# Nanobody variants against a DUF3127 domain-containing protein

The target is a DUF3127 domain-containing protein from Weeksellaceae.

Target sequence: MAKPLSFYGQINYTQLKKALRSGYVKAQRIQTKNGEEIVFDINVWVHEEADQYNNNAAIQCTLTKEAFEANVKNDYYIGNLRYKVPKVTEASQEDINNVFANDDDDDLPF

Starting nanobody, numbered sequentially along the chain: QVQLQESGGGLVQAGGSLRLSCTTSGFTFSNTVISWFRQAPGEEREFVGAIVTVVGYTDYADSVKGRFTISRDNAKNTFYLQMNSLKTEDTAVYYCAKASVLPRRRPAKDMDYWGQGTQVTVSS

Computed backbone of the complex, before any changes:
């Protein structure tokens, strides 16, 4: 069974506001059980390897049909994501060395 | 297929208020910009204000800021221009307009769709 992938990162709220206020990004008002909400469409682009800033994915807004058909450049990126590396459970060489090195010798009275 | 139709114009005394409506069709569920312009006799069309339809973000010309408010009826494809503290210099034909891809502060020549206009006359 494949286990779920995990990513973490940030949405840049300043860039999100700029994107939504442009009129070029696809967004909707919807009715939910929580009242009226606004949603907007995104793509997540997962890179094969981390970029120069150690990001593994980018979050991009989707253009409206009108903007897409008019060849508006979609520079509406609103965040970056990093892959959450699963913890390694096997003992590492550092763990073995730390045990033998006894980093707590400074606490000993000699 | 985008259509715009203004209504609500009329005669009003200086200091009074008037609400214009812009009924729209031919676009749904997309975030876009609806703009208001006005034209006095012998002058070019002047930007009044705009609204980004889904998020409700508004922007106004300095001459009307604080006096005019653009809003949307969430249940209808209708946009309003509420005009308060009217002055005789606000006398003009008022238009709602839309460009296919333009941001909210663009010149009139860049608009692709216009309504027929509605006359507002402010008497002293």

Every structure and outcome here reflects a computed view of the interface rather than a laboratory measurement.

## 1. Val54Tyr

The starting nanobody is the first template and has no reliable pose, so the contacts of its CDR2 residue Val54 are unknown. What does Val54Tyr do to complex formation?

Complex formation is predicted to be disfavoured. The pose stays uncertain with the larger aromatic side chain, leaving no contacts to explain the loss.

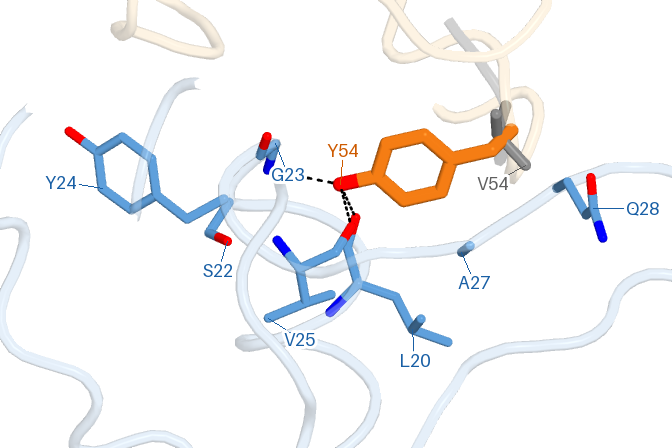
Val54Tyr, old side chain gray and new orange, with target residues including Tyr24, Ala27 and Gln28 in blue. The close-ups each come from a single predicted structure, whose polar contacts are dashed; the description keeps to bonds found in a majority of the models.

## 2. Phe27Gly and Gly56His

Binder Phe27 (CDR1) and Gly56 (CDR2) also lack known partners. Does a variant with Phe27Gly and Gly56His outperform the template?

No, it is predicted to underperform. One loop loses a ring and the other gains one, but the pose remains unresolved and neither swap can be singled out.

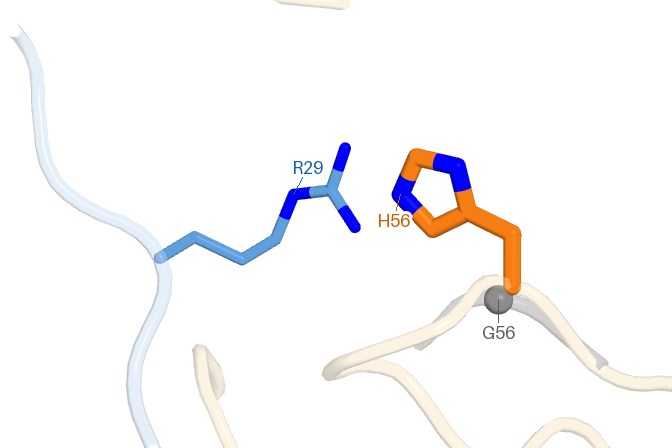
Gly56His with target Arg29.

## 3. Asn31Ser

How does Asn31Ser, which shortens a polar CDR1 side chain with no established contacts, alter the interaction?

The predicted interaction is diminished. There is still no dependable pose to suggest why.

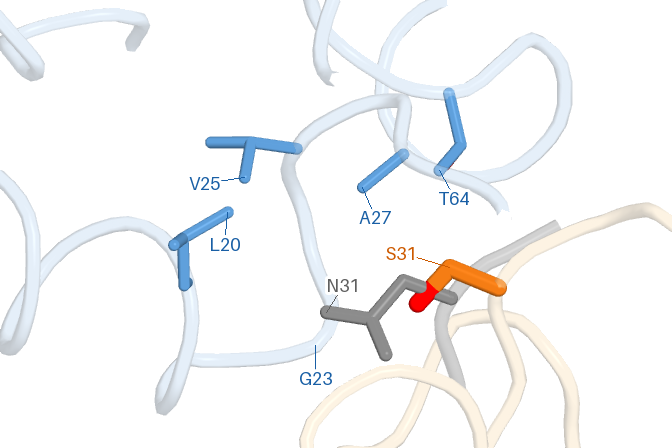
Asn31Ser with target residues including Val25 and Ala27.

## 4. Pro103Gly

Binder Pro103 sits in CDR3, its partners likewise unknown. Is binding better after Pro103Gly, or not?

It is predicted to be far better, and this variant becomes the template. A credible pose appears, with Gly103 grazing target Ser22, Gly23 and Tyr24. Glycine permits backbone shapes that proline forbids, which probably lets CDR3 settle against this target loop.

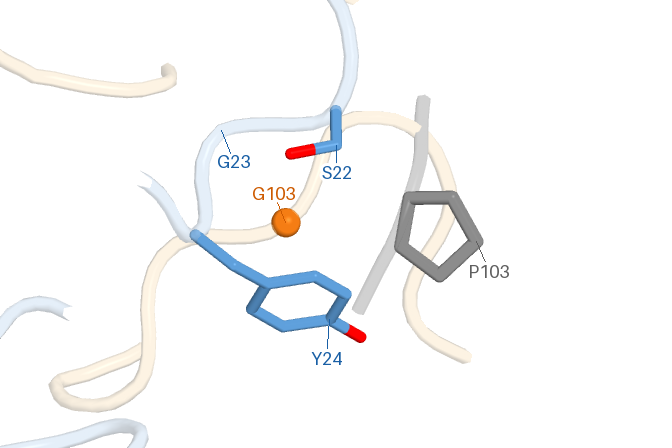
Pro103Gly with target Ser22, Gly23 and Tyr24.

## 5. Leu102Pro

Next door in CDR3, Leu102 lightly contacts target Gly23 and Tyr24. Is complex formation favoured or disfavoured by Leu102Pro?

The prediction favours it, and the swap is kept. Pro102 retains both light contacts and brushes target Glu66, while binder Arg104 now rests against target Ser22. Leucine's bulk may have contributed little, and proline may reposition the loop.

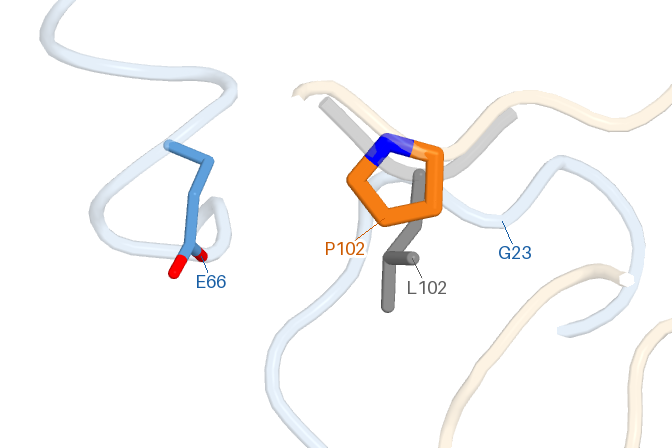
Leu102Pro with target Gly23 and Glu66.

## 6. Ser30Gln

Ser30 in CDR1 just reaches target Arg29. Is binding preserved, improved or reduced following Ser30Gln?

Predicted binding is roughly preserved, and the template stays. The longer Gln30 skims target Gln28 as well as Arg29, apparently too lightly to matter.

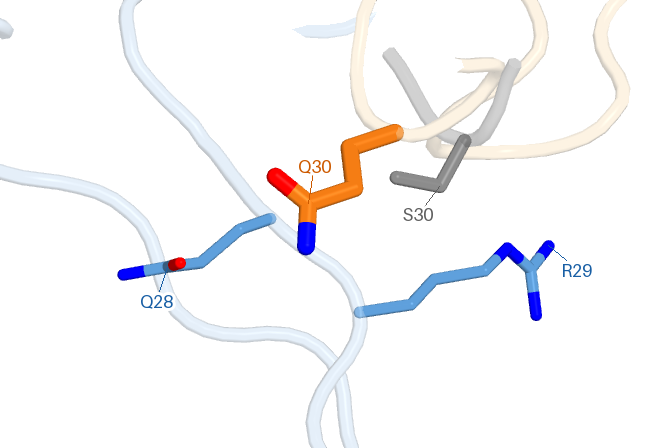
Ser30Gln with target Gln28 and Arg29.

## 7. Tyr57Trp

Tyr57 in CDR2 lies against Arg21, on a target helix. What does Tyr57Trp do to complex formation?

Complex formation is predicted to be disfavoured. Trp57 still leans on Arg21, and binder Val52 now does too, so the contacts do not explain the loss. Perhaps the larger ring system fits less well.

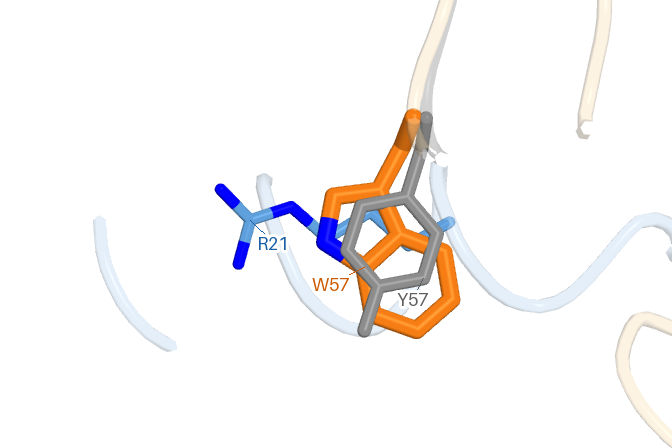
Tyr57Trp with target Arg21.

## 8. Val52Trp and Pro102Thr

Val52 in CDR2 grazes target Leu20, Arg21 and Gly23, while Pro102 in CDR3 brushes target Gly23, Tyr24 and Glu66. Does combining Val52Trp with Pro102Thr beat the template?

No, the variant is predicted to underperform badly, and it can no longer be placed reliably. Tryptophan may crowd the interface, or threonine may reshape CDR3, but their effects cannot be separated.

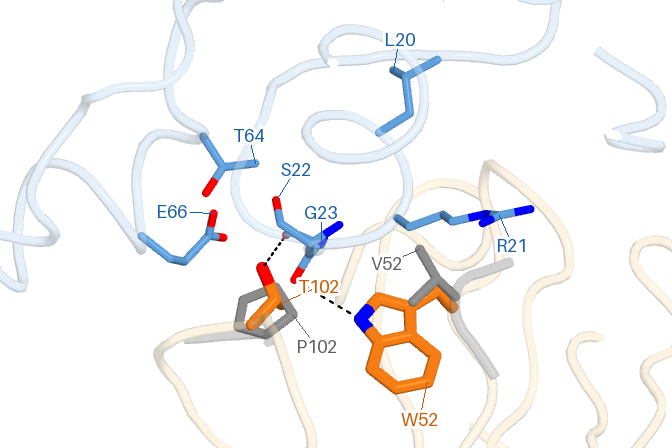
Val52Trp and Pro102Thr with target residues including Leu20, Arg21, Gly23 and Glu66.

## 9. Ser30Asp and Tyr57Gln

Binder Ser30 skims target Arg29, and binder Tyr57 rests on target Arg21. How do Ser30Asp and Tyr57Gln together alter the interaction?

The modelled interaction is greatly diminished. Asp30 still only skims Arg29, Gln57 both contacts and hydrogen-bonds to Arg21, and binder Asn31 gains a hydrogen bond to the target Val25 backbone. These gains may not repay the lost aromatic ring, though the pair does not isolate either swap.

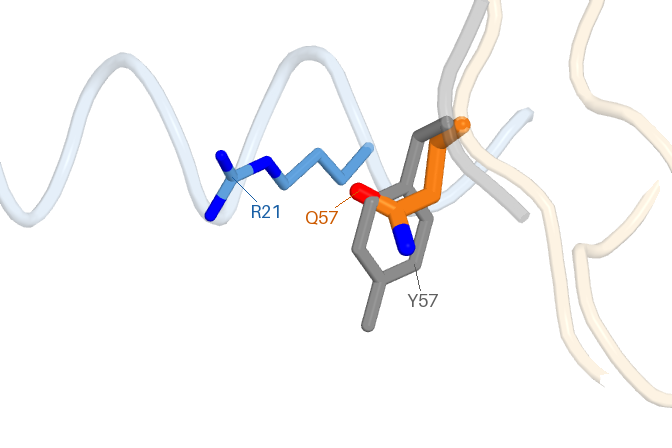
Tyr57Gln with target Arg21.

## 10. Gly56Asp and Pro102Gly

Gly56 in CDR2 has marginal contact with target Arg29, as does Pro102 in CDR3 with target Gly23, Tyr24 and Glu66. Is binding better after Gly56Asp and Pro102Gly, or not?

Better, according to the prediction, and both swaps enter the template. Asp56 forms a salt bridge with Arg29, while Gly102 brushes Gly23 and Tyr24. CDR3 gains hydrogen bonds from the Gly103 backbone to the target Gly23 backbone, from Arg104 to the target Arg21 backbone, and from Arg105 to target Tyr24. Binder Val101 loses its packing against target Glu66 and Ala67, as does Arg104 against target Ser22. Charge pairing and a more flexible loop could both contribute, so neither swap earns sole credit.

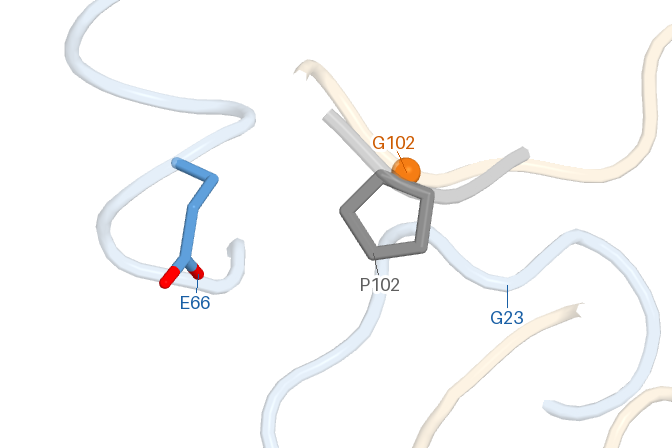
Pro102Gly with target Gly23 and Glu66.

## 11. Tyr57Glu

Binder Tyr57 still lies against the positively charged target Arg21. Is complex formation favoured or disfavoured by Tyr57Glu?

It is predicted to be strongly disfavoured, although Glu57 stays against Arg21 and forms a salt bridge. Binder Arg104 and Arg105 lose their hydrogen bonds to target Arg21 and Tyr24, while binder Arg106 bonds to Tyr24 and binder Val52 settles against target Gly23. A flat ring seems to suit this arginine better than an opposite charge does.

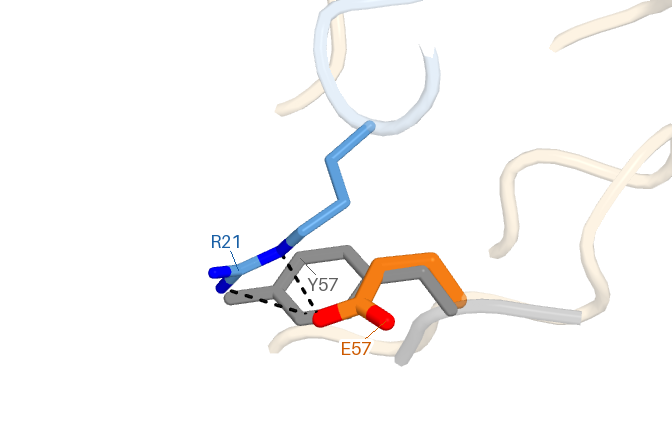
Tyr57Glu with target Arg21.

## 12. Gly103Ala

Binder Gly103 hydrogen-bonds to target Gly23, backbone to backbone. Is binding preserved, improved or reduced following Gly103Ala?

Predicted binding is reduced. Ala103 presses on target Tyr24, and binder Val101 shifts from target Ala70 to Ala67. Even a methyl group may hinder the loop's close approach or restrict its shape.

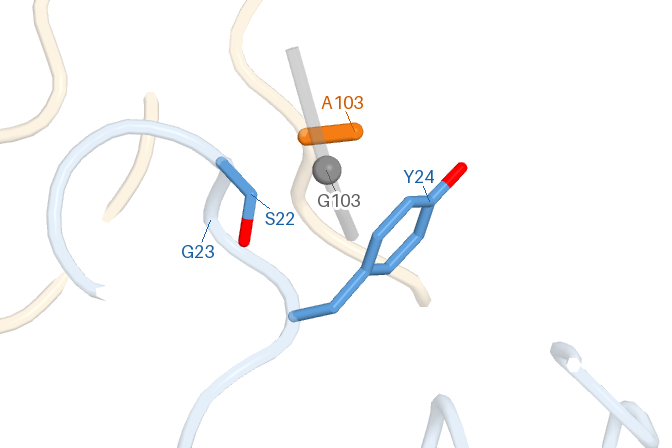
Gly103Ala with target Ser22, Gly23 and Tyr24.

## 13. Gly102Gln

Binder Gly102 lightly touches target Gly23 and Tyr24. What does Gly102Gln do to complex formation?

It is predicted to leave formation essentially unaffected, so the template keeps glycine. Gln102 adds a faint contact with target Ser22, while binder Gly103, Arg104 and Arg105 lose their hydrogen bonds to target Gly23, Arg21 and Tyr24, respectively. Those bonds therefore seem dispensable.

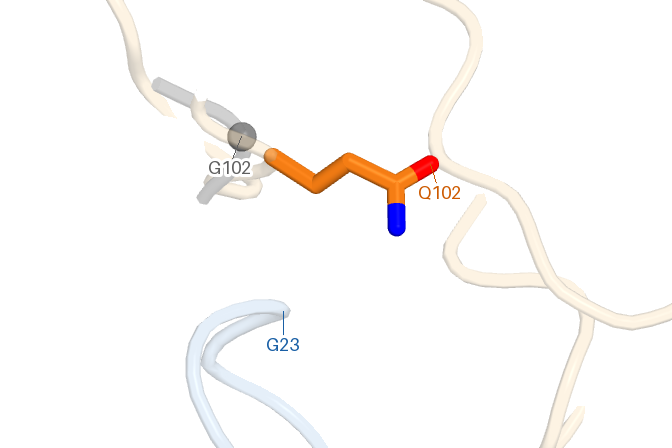
Gly102Gln with target Gly23.

## 14. Gly103Tyr

The template's Gly103 has its backbone hydrogen bond to target Gly23. Does the Gly103Tyr variant outperform the template?

No, it is predicted to fall far behind. Tyr103 sits against target Ser22 and Tyr24, and binder Val101 moves from target Ala70 to Glu66. Binder Arg106 replaces Arg105 in bonding to Tyr24, and binder Arg104 releases the target Arg21 backbone. The bulky ring probably displaces CDR3 more than alanine does.

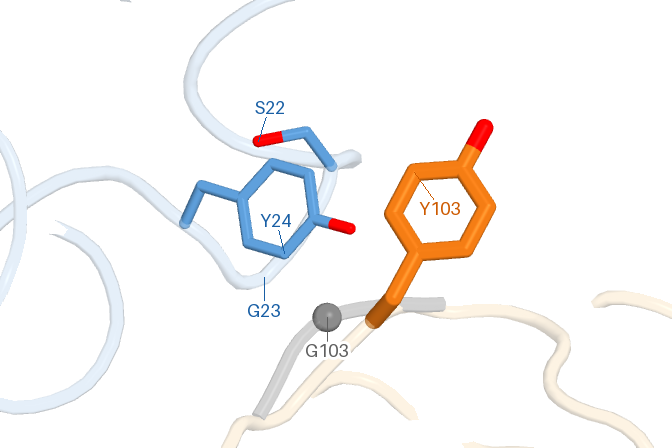
Gly103Tyr with target Ser22, Gly23 and Tyr24.

## 15. Tyr57Trp

Binder Tyr57 rests on target Arg21 in a template that now carries Asp56 and Gly102. How does Tyr57Trp alter the interaction in this setting?

The computed interaction is again diminished. Trp57 keeps the Arg21 contact, and no other contact change explains the drop. The repeat suggests a preference for tyrosine's size or hydroxyl group.

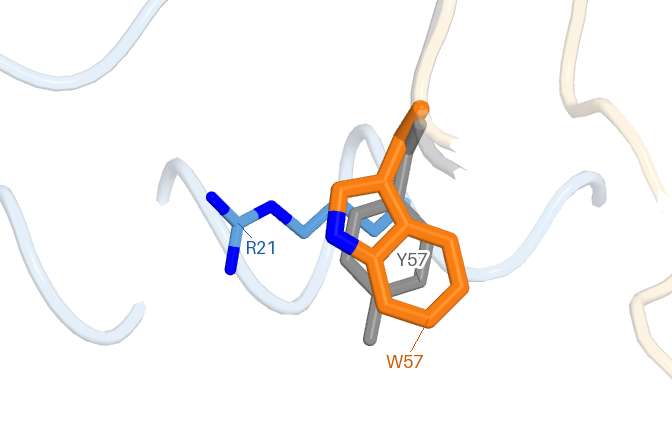
Tyr57Trp with target Arg21.

## 16. Tyr57Gln

Tyr57Gln, now alone, replaces the binder's ring against target Arg21 with an amide. Is binding better, or not?

It is predicted to be far worse. Gln57 contacts and hydrogen-bonds to Arg21, while binder Gly103 and Arg104 lose their bonds to the target Gly23 and Arg21 backbones. As with glutamate, a polar contact seems a poor substitute for aromatic surface.

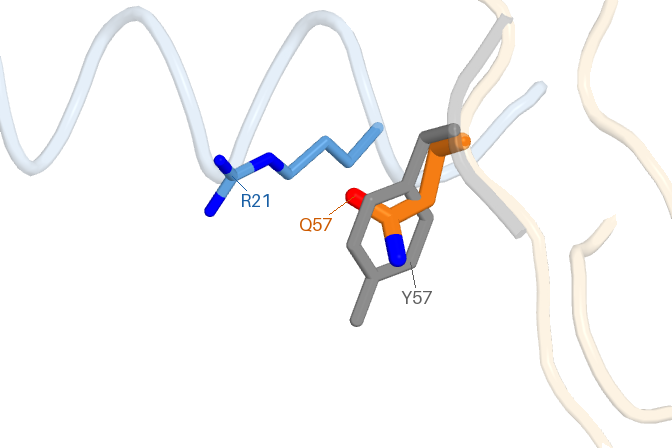
Tyr57Gln with target Arg21.

## 17. Arg105Tyr

Arg105 in CDR3 hydrogen-bonds to target Tyr24. Is complex formation favoured or disfavoured by Arg105Tyr?

It is predicted to be favoured, and the swap joins the template. Tyr105 itself only grazes target Ser22. Binder Val101 trades target Ala70 for Glu66 and Ala67, and binder Arg104 settles on Tyr24 while giving up hydrogen bonds to the target Arg21 and Ser22 backbones. The benefit is probably indirect, through repacking of the loop.

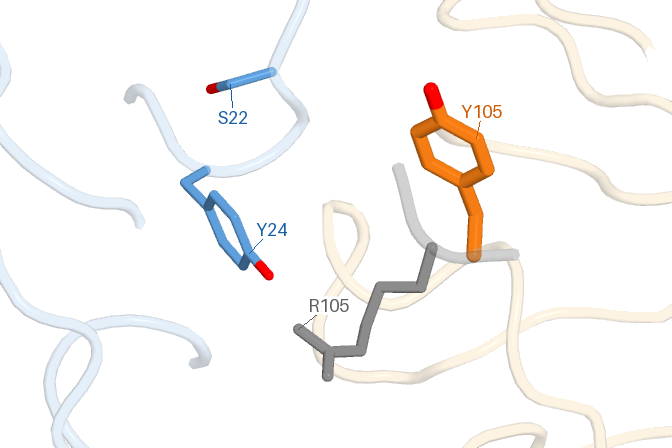
Arg105Tyr with target Ser22 and Tyr24.

## What this target wants from a binder

The best variant in the series carries Gly56Asp, Leu102Gly, Pro103Gly and Arg105Tyr. It has a confidently modelled interface and is predicted to bind far better than the start.

Its sequence: QVQLQESGGGLVQAGGSLRLSCTTSGFTFSNTVISWFRQAPGEEREFVGAIVTVVDYTDYADSVKGRFTISRDNAKNTFYLQMNSLKTEDTAVYYCAKASVGGRYRPAKDMDYWGQGTQVTVSS

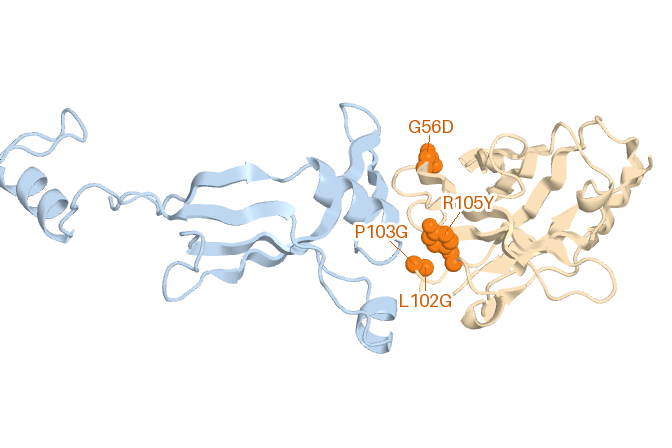
The whole final complex, target pale blue and binder pale orange, with side chains that differ from the start as orange spheres.

The predictions favour a CDR2 that meets two target arginines differently. Target Arg21 takes packing from aromatic Tyr57 and the small hydrophobic Val52 and Val55. Target Arg29 takes backbone hydrogen bonds from binder Thr53 and Val54 and a salt bridge from acidic Asp56, whose swap is never tested alone. Binder Asn31 and Val54 also lie against target Ala27.

In CDR3, the predictions favour glycine at 103, close against target Gly23 and Tyr24. Hydrophobic Val101 spans target Tyr24, Glu66 and Ala67, while the long Arg104 lies on Tyr24 and bonds to the target Ala70 backbone. Tyrosine is preferred to arginine at binder position 105, and 102 accepts glycine or glutamine.

The predictions argue against replacing binder Gly103 or Tyr57, even for a new salt bridge or hydrogen bond. Bulk at binder position 52 or 54 and serine at 31 also look unfavourable, though that evidence comes from a paired swap or uncertain poses.